Designing a minibinder against a DUF1540 protein

The target, a DUF1540 domain-containing protein from Bacillota: MTNCTCTVTECKHNDDHCCCKSEILVNADSKNDCSCGCTCCASFDQKTFDSFKNSTQTPDPALKIGCNAVQCIHNENHLCQAESVAINGTNAQSGNHTECATFQAR

The starting binder, 87 residues long: DLERIIARARRAKGRSRLLFLMNWHVRKVIKGSKDPELRRLRAEMIERMIKGELSDEEAIALMRRAVRVMSPEDRREALRKMRRVLQ

The two are predicted to dock like this:
Amino acid sequence: MTNCTCTVTECKHNDDHCCCKSEILVNADSKNDCSCGCTCCASFDQKTFDSFKNSTQTPDPALKIGCNAVQCIHNENHLCQAESVAINGTNAQSGNHTECATFQAR
Amino acid sequence: DLERIIARARRAKGRSRLLFLMNWHVRKVIKGSKDPELRRLRAEMIERMIKGELSDEEAIALMRRAVRVMSPEDRREALRKMRRVLQ
Repeated sequence: MTNCTCTVTECKHNDDHCCCKSEILVNADSKNDCSCGCTCCASFDQKTFDSFKNSTQTPDPALKIGCNAVQCIHNENHLCQAESVAINGTNAQSGNHTECATFQAR
Repeated sequence: DLERIIARARRAKGRSRLLFLMNWHVRKVIKGSKDPELRRLRAEMIERMIKGELSDEEAIALMRRAVRVMSPEDRREALRKMRRVLQ
């Protein structure tokens, strides 16, 4: 089980800095040197006026974090094994404006 | 009985996940409180969590402080929600 702390308050699945999805995916650019900045949350979904209707969501106890950043020490078979993961972003309008701050190259 | 809930969480498989969820529920119960101490405690919980500086024991300590300060009604609600996390 993995904890996910998220500063991306623009995402509809963020509630009090916690991700309320049952599964998220972290992507990475495989063509470049990989650092936190080459990662992103592919599960980002921007808040809309309709997203105010989902104010009753809660964090899922069984959250899974899929990950395509195979360079990360926490990645095992495309699943994050870290005990906690931080997703960061400021004024995000898409997943490209986010990053996994827990990424650590081998 | 807060201490019994904490003791069960410490012994449980997935301890850190349970404490993370309990911390979230405590923060939600005190959200919007006008009590300055609860506002400060909530802000500290969030800040440390975002910085990766909130260990299991620190999360417990902050939850203890918040539960001690909150109203009897909020305390009952927070404890009820924390017990549900253990189920």

The site consists mostly of loops. Binder helix 2 meets the target's N-terminal end, Glu83, and the stretches Asp15 to Cys18 and Thr58 to Pro61. Binder helix 3 reaches target Thr5, Thr7, Asp16 and His17. Nothing here is measured: all structures and outcomes are computed. Each mutant is made from the current lead, the best design so far, and compared with it.

1. Is the combination Trp24Met, Ile46Lys and Met49Thr expected to cost any binding? Binder Trp24 lies against target Asp15, Cys18, Thr58 and Pro59 and hydrogen-bonds to the Asp15 backbone. Binder Ile46 and Met49 touch target His17 and Thr5, respectively. Prediction: Yes, a great deal. No reliable bound arrangement emerges. Stripping hydrophobic surface from both helices is a plausible cause, but no single mutation can be blamed.

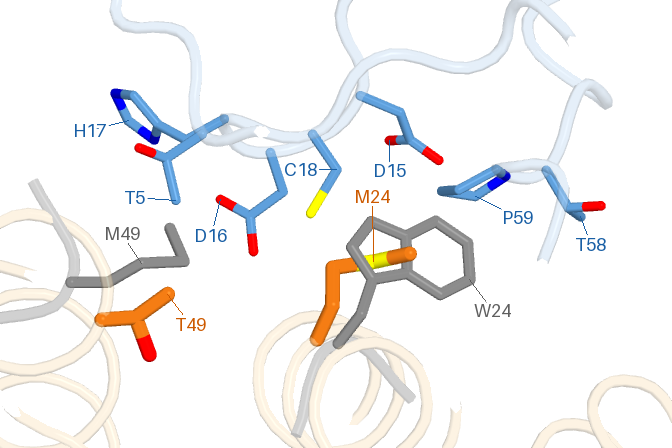
Trp24Met and Met49Thr near target Thr5, Asp15, Cys18 and Pro59, with old side chains gray, new ones orange and target residues blue. These views use one predicted model apiece and draw its polar contacts as dashes; the text goes by what most predictions agree on, which may be fewer bonds.

2. Is Lys28Tyr predicted to bind more tightly than the current lead? Binder Lys28, in helix 2, forms a salt bridge with target Asp15. Prediction: No, binding is far weaker. The binder cannot be placed with confidence, perhaps because a bulky neutral ring is a poor substitute for a positive charge beside this acidic loop.

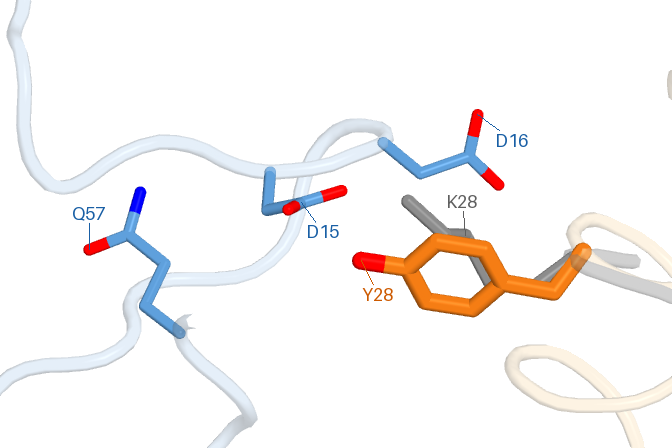
Lys28Tyr, overlaid on the earlier design's pose, with target Asp15, Asp16 and Gln57.

3. Is Trp24Tyr worth synthesizing, judging by predicted binding? The binder's tryptophan spans the target's Asp15 and Pro59 loops. Prediction: Yes, the gain is large, and this becomes the current lead. Tyrosine keeps the packing partners, adds target Asp16, and hydrogen-bonds to the Asp15 side chain instead of its backbone. Its hydroxyl probably suits the carboxylate while its ring preserves the packing.

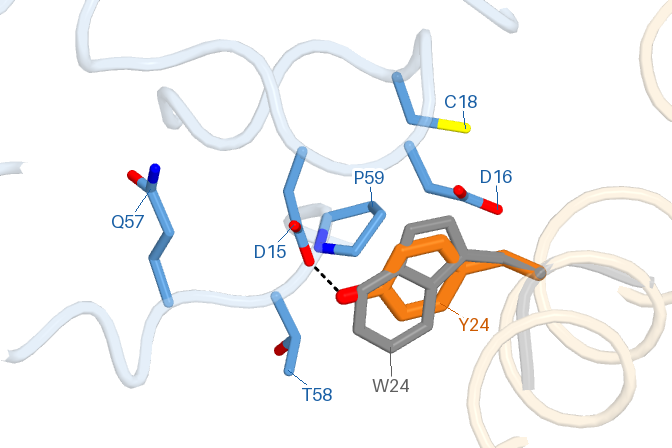
Trp24Tyr with target Asp15, Asp16, Cys18, Thr58 and Pro59.

4. Does Ser16Arg cost any modelled binding? Binder Ser16, in helix 2, touches and hydrogen-bonds to target Glu83, while its backbone bonds to target Asn3. Prediction: Yes, binding weakens. Arginine gains a salt bridge to Glu83, but the bond to Asn3 disappears. A small residue may fit this spot better despite the attractive charge.

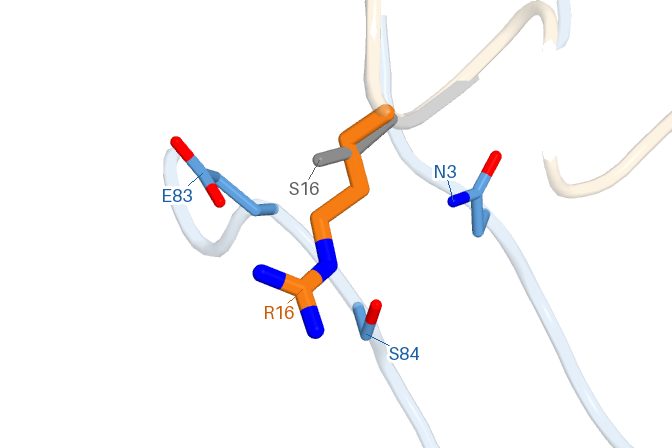
Ser16Arg with target Asn3, Glu83 and Ser84.

5. Is Gly14Glu expected to bind more tightly? Binder Gly14 sits in a loop without lasting target contact. Prediction: No, binding is essentially unchanged, and the mutation is not kept. Glutamate reaches target Met1, but that contact alone seems to add little.

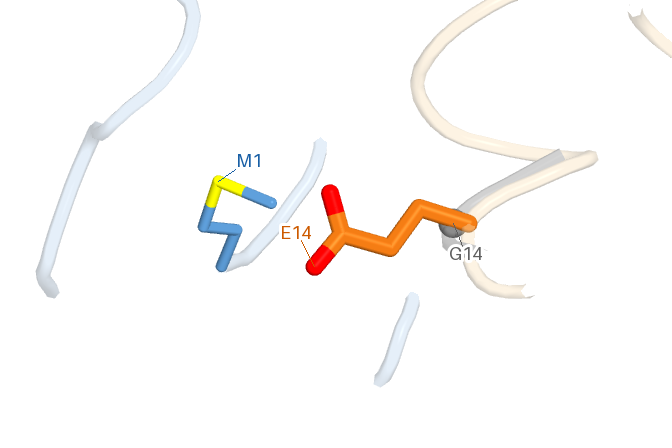
Gly14Glu with target Met1.

6. Is a mutant with Asp1Asn, Leu18Lys and Leu21Tyr worth making? Binder Leu21, in helix 2, rests on target Pro59 and Pro61; the other two have no steady partner on the target. Prediction: No, it probably binds worse. Tyr21 adds contact with target Asn3 and a hydrogen bond to the Asp60 backbone. However, binder Ser16 and Arg17 lose hydrogen bonds to target Asn3 and Thr2, respectively, suggesting that the ring disturbs its neighbors.

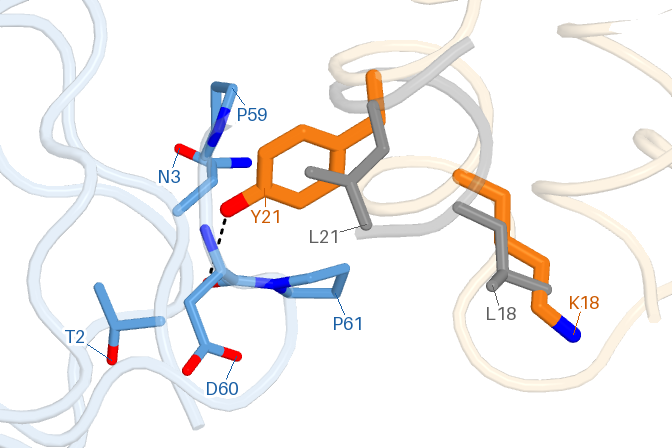
Leu21Tyr and Leu18Lys with target Asn3, Pro59, Asp60 and Pro61.

7. Does Leu18Lys alone cost any predicted binding? Binder Leu18 lies in helix 2 without consistently touching the target. Prediction: No cost; binding holds, and the current lead stays. Lysine finds no partner either, so it is unlikely to explain the previous loss by itself.

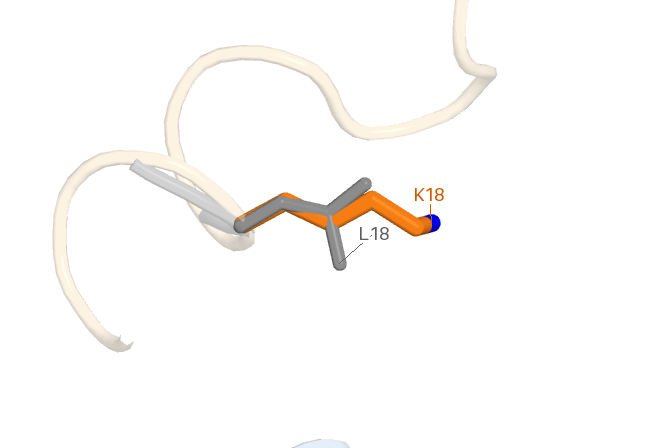
Leu18Lys, with no target residue near enough to draw.

8. Is Arg42Tyr computed to bind more tightly? Binder Arg42, in helix 3, makes a salt bridge with target Asp16. Prediction: No, binding is weaker. Tyrosine touches and hydrogen-bonds to Asp16, and binder Lys31 picks up a salt bridge there. The large ring may fit poorly, though the contacts do not clearly explain the loss.

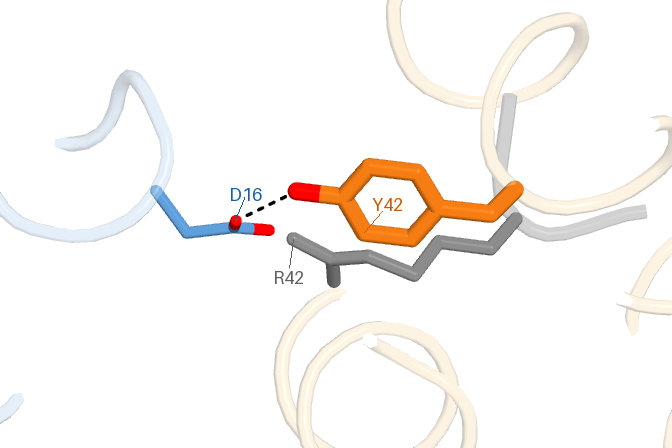
Arg42Tyr with target Asp16.

9. Is the combination Gly14Glu, Arg17Ser and Leu21Tyr worth synthesizing? Binder Arg17, in helix 2, hydrogen-bonds to target Asn3 and the backbones of Thr2, Asp60 and Pro61. Binder Leu21 touches target Pro59 and Pro61, while Gly14 has no steady contact. Prediction: Yes, binding improves, and all three mutations enter the current lead. Ser17 hydrogen-bonds to target Asn3 and Glu83, and Glu14 to the target's Met1 backbone. Tyr21 packs more broadly and bonds to the target's Thr2 and Asp60 backbones. Shortening residue 17 plausibly lets tyrosine take over arginine's partners, although the individual effects are not separated.

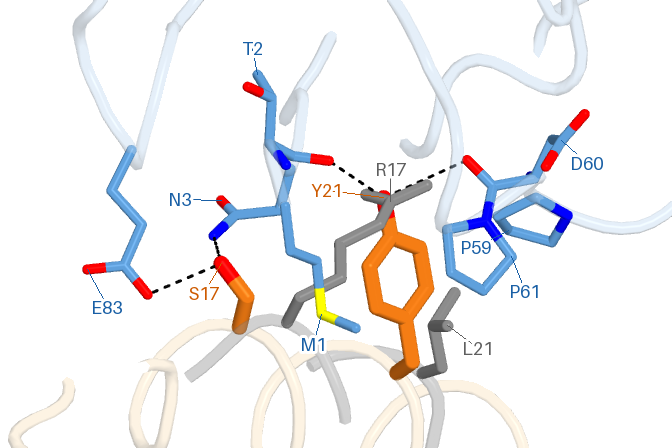
Arg17Ser and Leu21Tyr with target Met1 to Asn3, Pro59 to Pro61, and Glu83.

10. Do Tyr24Met, Lys28Asn and Met49Asn together cost any modelled binding? Binder Tyr24 bridges the target's Asp15 and Pro59 loops, Lys28 pairs with target Asp15, and Met49 covers target Thr5. Prediction: Yes, the loss is large. No dependable complex is found. Removing a ring, a charge and a hydrophobic contact at once probably undermines the interface, in unknown shares.

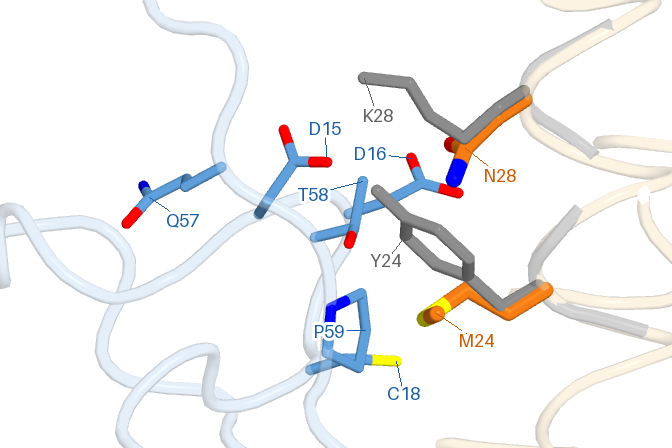
Tyr24Met and Lys28Asn, overlaid on the earlier design's pose, with target Asp15, Asp16, Cys18 and Pro59.

11. Are Glu14Ser, Ser17Arg and Ser55Pro together expected to tighten binding? Binder Glu14 holds target Met1, Ser17 contacts target Met1, Asn3 and Glu83, and loop residue Ser55 has no lasting contact. Prediction: No, binding is far weaker. Ser14 lets go of Met1, Arg17 only rests against Asn3, and binder Tyr21 loses target Met1 and Thr2. This fits competition between Arg17 and Tyr21, as suspected in mutant 6, though either loop mutation could contribute.

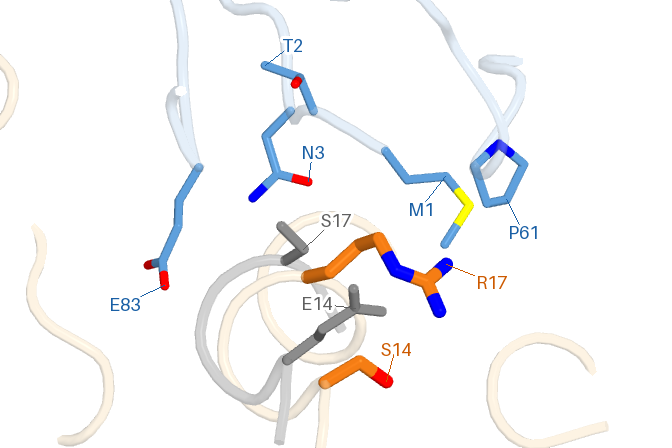
Ser17Arg and Glu14Ser with target Met1, Thr2, Asn3, Pro61 and Glu83.

12. Is Ser17His worth making? The binder's serine touches target Met1 and hydrogen-bonds to Asn3 and Glu83. Prediction: Probably not; binding looks unchanged, so serine stays. Histidine keeps the Asn3 bond and trades Glu83 for target Pro61, while neighboring binder residues loosen their contact with Met1. The gains and losses appear to cancel.

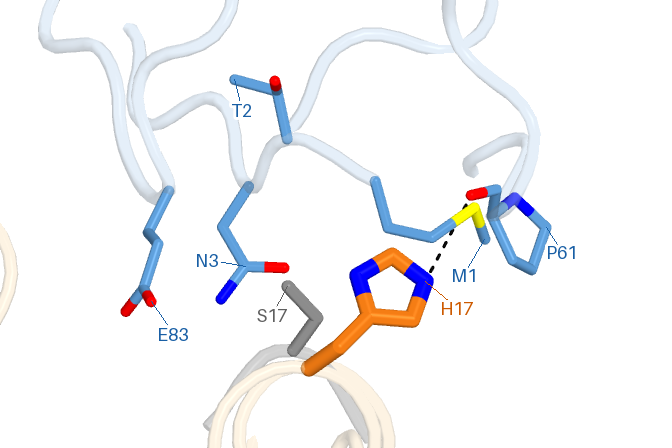
Ser17His with target Met1, Asn3, Pro61 and Glu83.

13. Does Phe20Trp cost any predicted binding? Binder Phe20, in helix 2, sits against target Asn3 and Cys18. Prediction: No, binding holds, but the mutation is not adopted. Tryptophan adds hydrogen bonds to target Asn3 and Thr5 and reaches Cys4 and Pro59, while binder Tyr24 loses its packing against target Asp15. Either ring seems to fit, and extra contacts need not mean a better design.

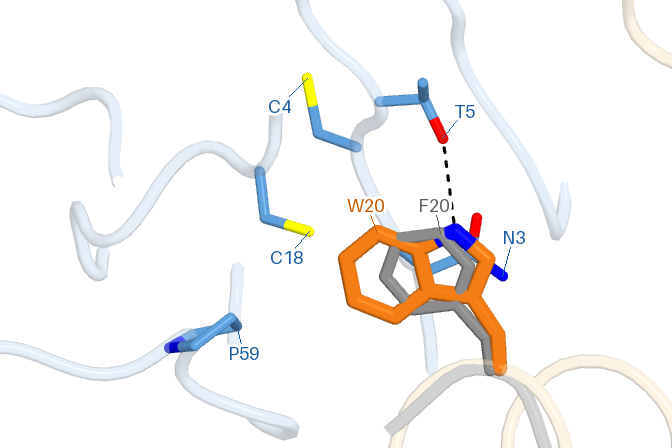
Phe20Trp with target Asn3, Cys4, Thr5, Cys18 and Pro59.

14. Is Arg42His predicted to bind more tightly than the current lead? Binder Arg42 still pairs with target Asp16. Prediction: No, binding is about the same, and arginine stays. Histidine hydrogen-bonds to Asp16, and binder Lys31 again supplies a salt bridge. Tyrosine prompts the same exchange, so its poorer result may reflect size or shape more than lost charge.

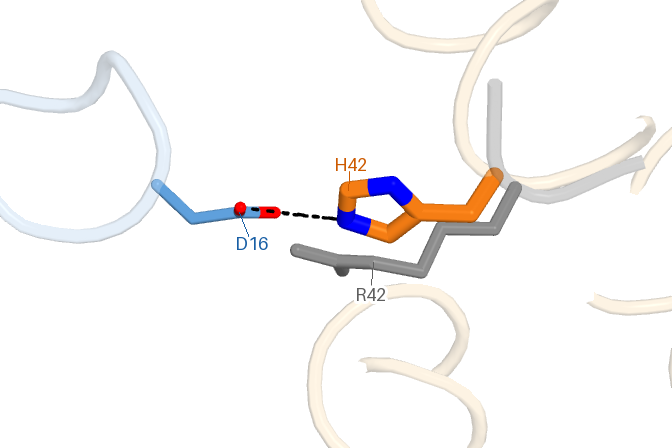
Arg42His with target Asp16.

15. Is a mutant with Tyr21Val, Ile46Thr and Asp56Pro worth synthesizing? Binder Tyr21 links the target's N-terminal end to its Pro59 loop, Ile46 rests on target His17, and Asp56, in helix 4, has no steady contact. Prediction: No, it probably binds worse. Valine keeps only target Pro59 and Pro61, and threonine hardly reaches His17. Lost packing and hydrogen bonds are likely causes, and proline might also disturb its helix.

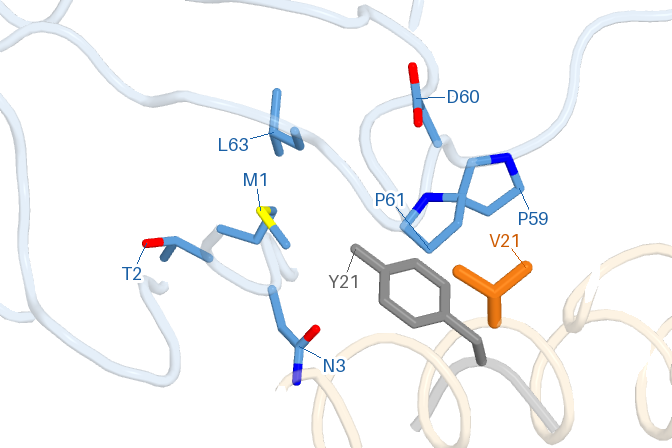
Tyr21Val with target Met1 to Asn3, Pro59 to Pro61, and Leu63.

16. Does Met49Leu cost any computed binding? Binder Met49, in helix 3, lies against target Thr5. Prediction: No cost; binding holds, and the current lead is retained. Leucine keeps that contact, suggesting that a similarly sized hydrophobic side chain is enough.

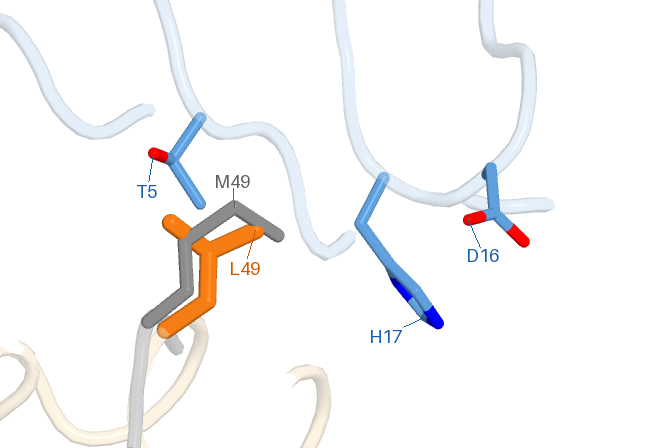
Met49Leu with target Thr5, Asp16 and His17.

The best design overall is mutant 9, which carries Gly14Glu, Arg17Ser, Leu21Tyr and Trp24Tyr. It is predicted to bind far better than the start, with a confidently modelled interface.

Its sequence: DLERIIARARRAKERSSLLFYMNYHVRKVIKGSKDPELRRLRAEMIERMIKGELSDEEAIALMRRAVRVMSPEDRREALRKMRRVLQ

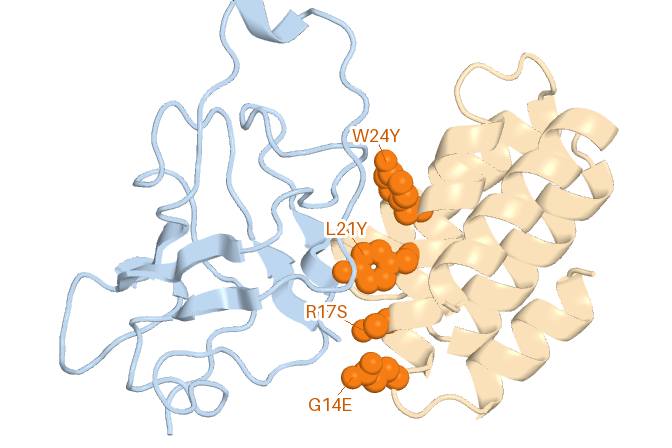
The final complex, with the target pale blue, the binder pale orange and side chains that differ from the start as orange spheres.

For this target, the predictions favor a binder whose helix 2 carries an aromatic core. Tyrosine at 24 has the clearest support, packing between two target loops and offering its hydroxyl to Asp15. Position 20 accepts phenylalanine or tryptophan. Tyrosine at 21 is favored in combination with glutamate at 14 and serine or histidine at 17.

Around that core, the predictions favor keeping binder Ser16 and the positive Lys28, which faces target Asp15. Target Asp16 pairs with binder Arg27, which is never varied, and with arginine or histidine at 42. Hydrophobic residues on helix 3 complete the interface: Ile46, the untested Ile50, and methionine or leucine at 49. The predictions argue against tyrosine at 28 or 42, arginine at 16 and, on evidence from combined mutations only, pairing Arg17 with Tyr21 or giving up the rings at 21 and 24.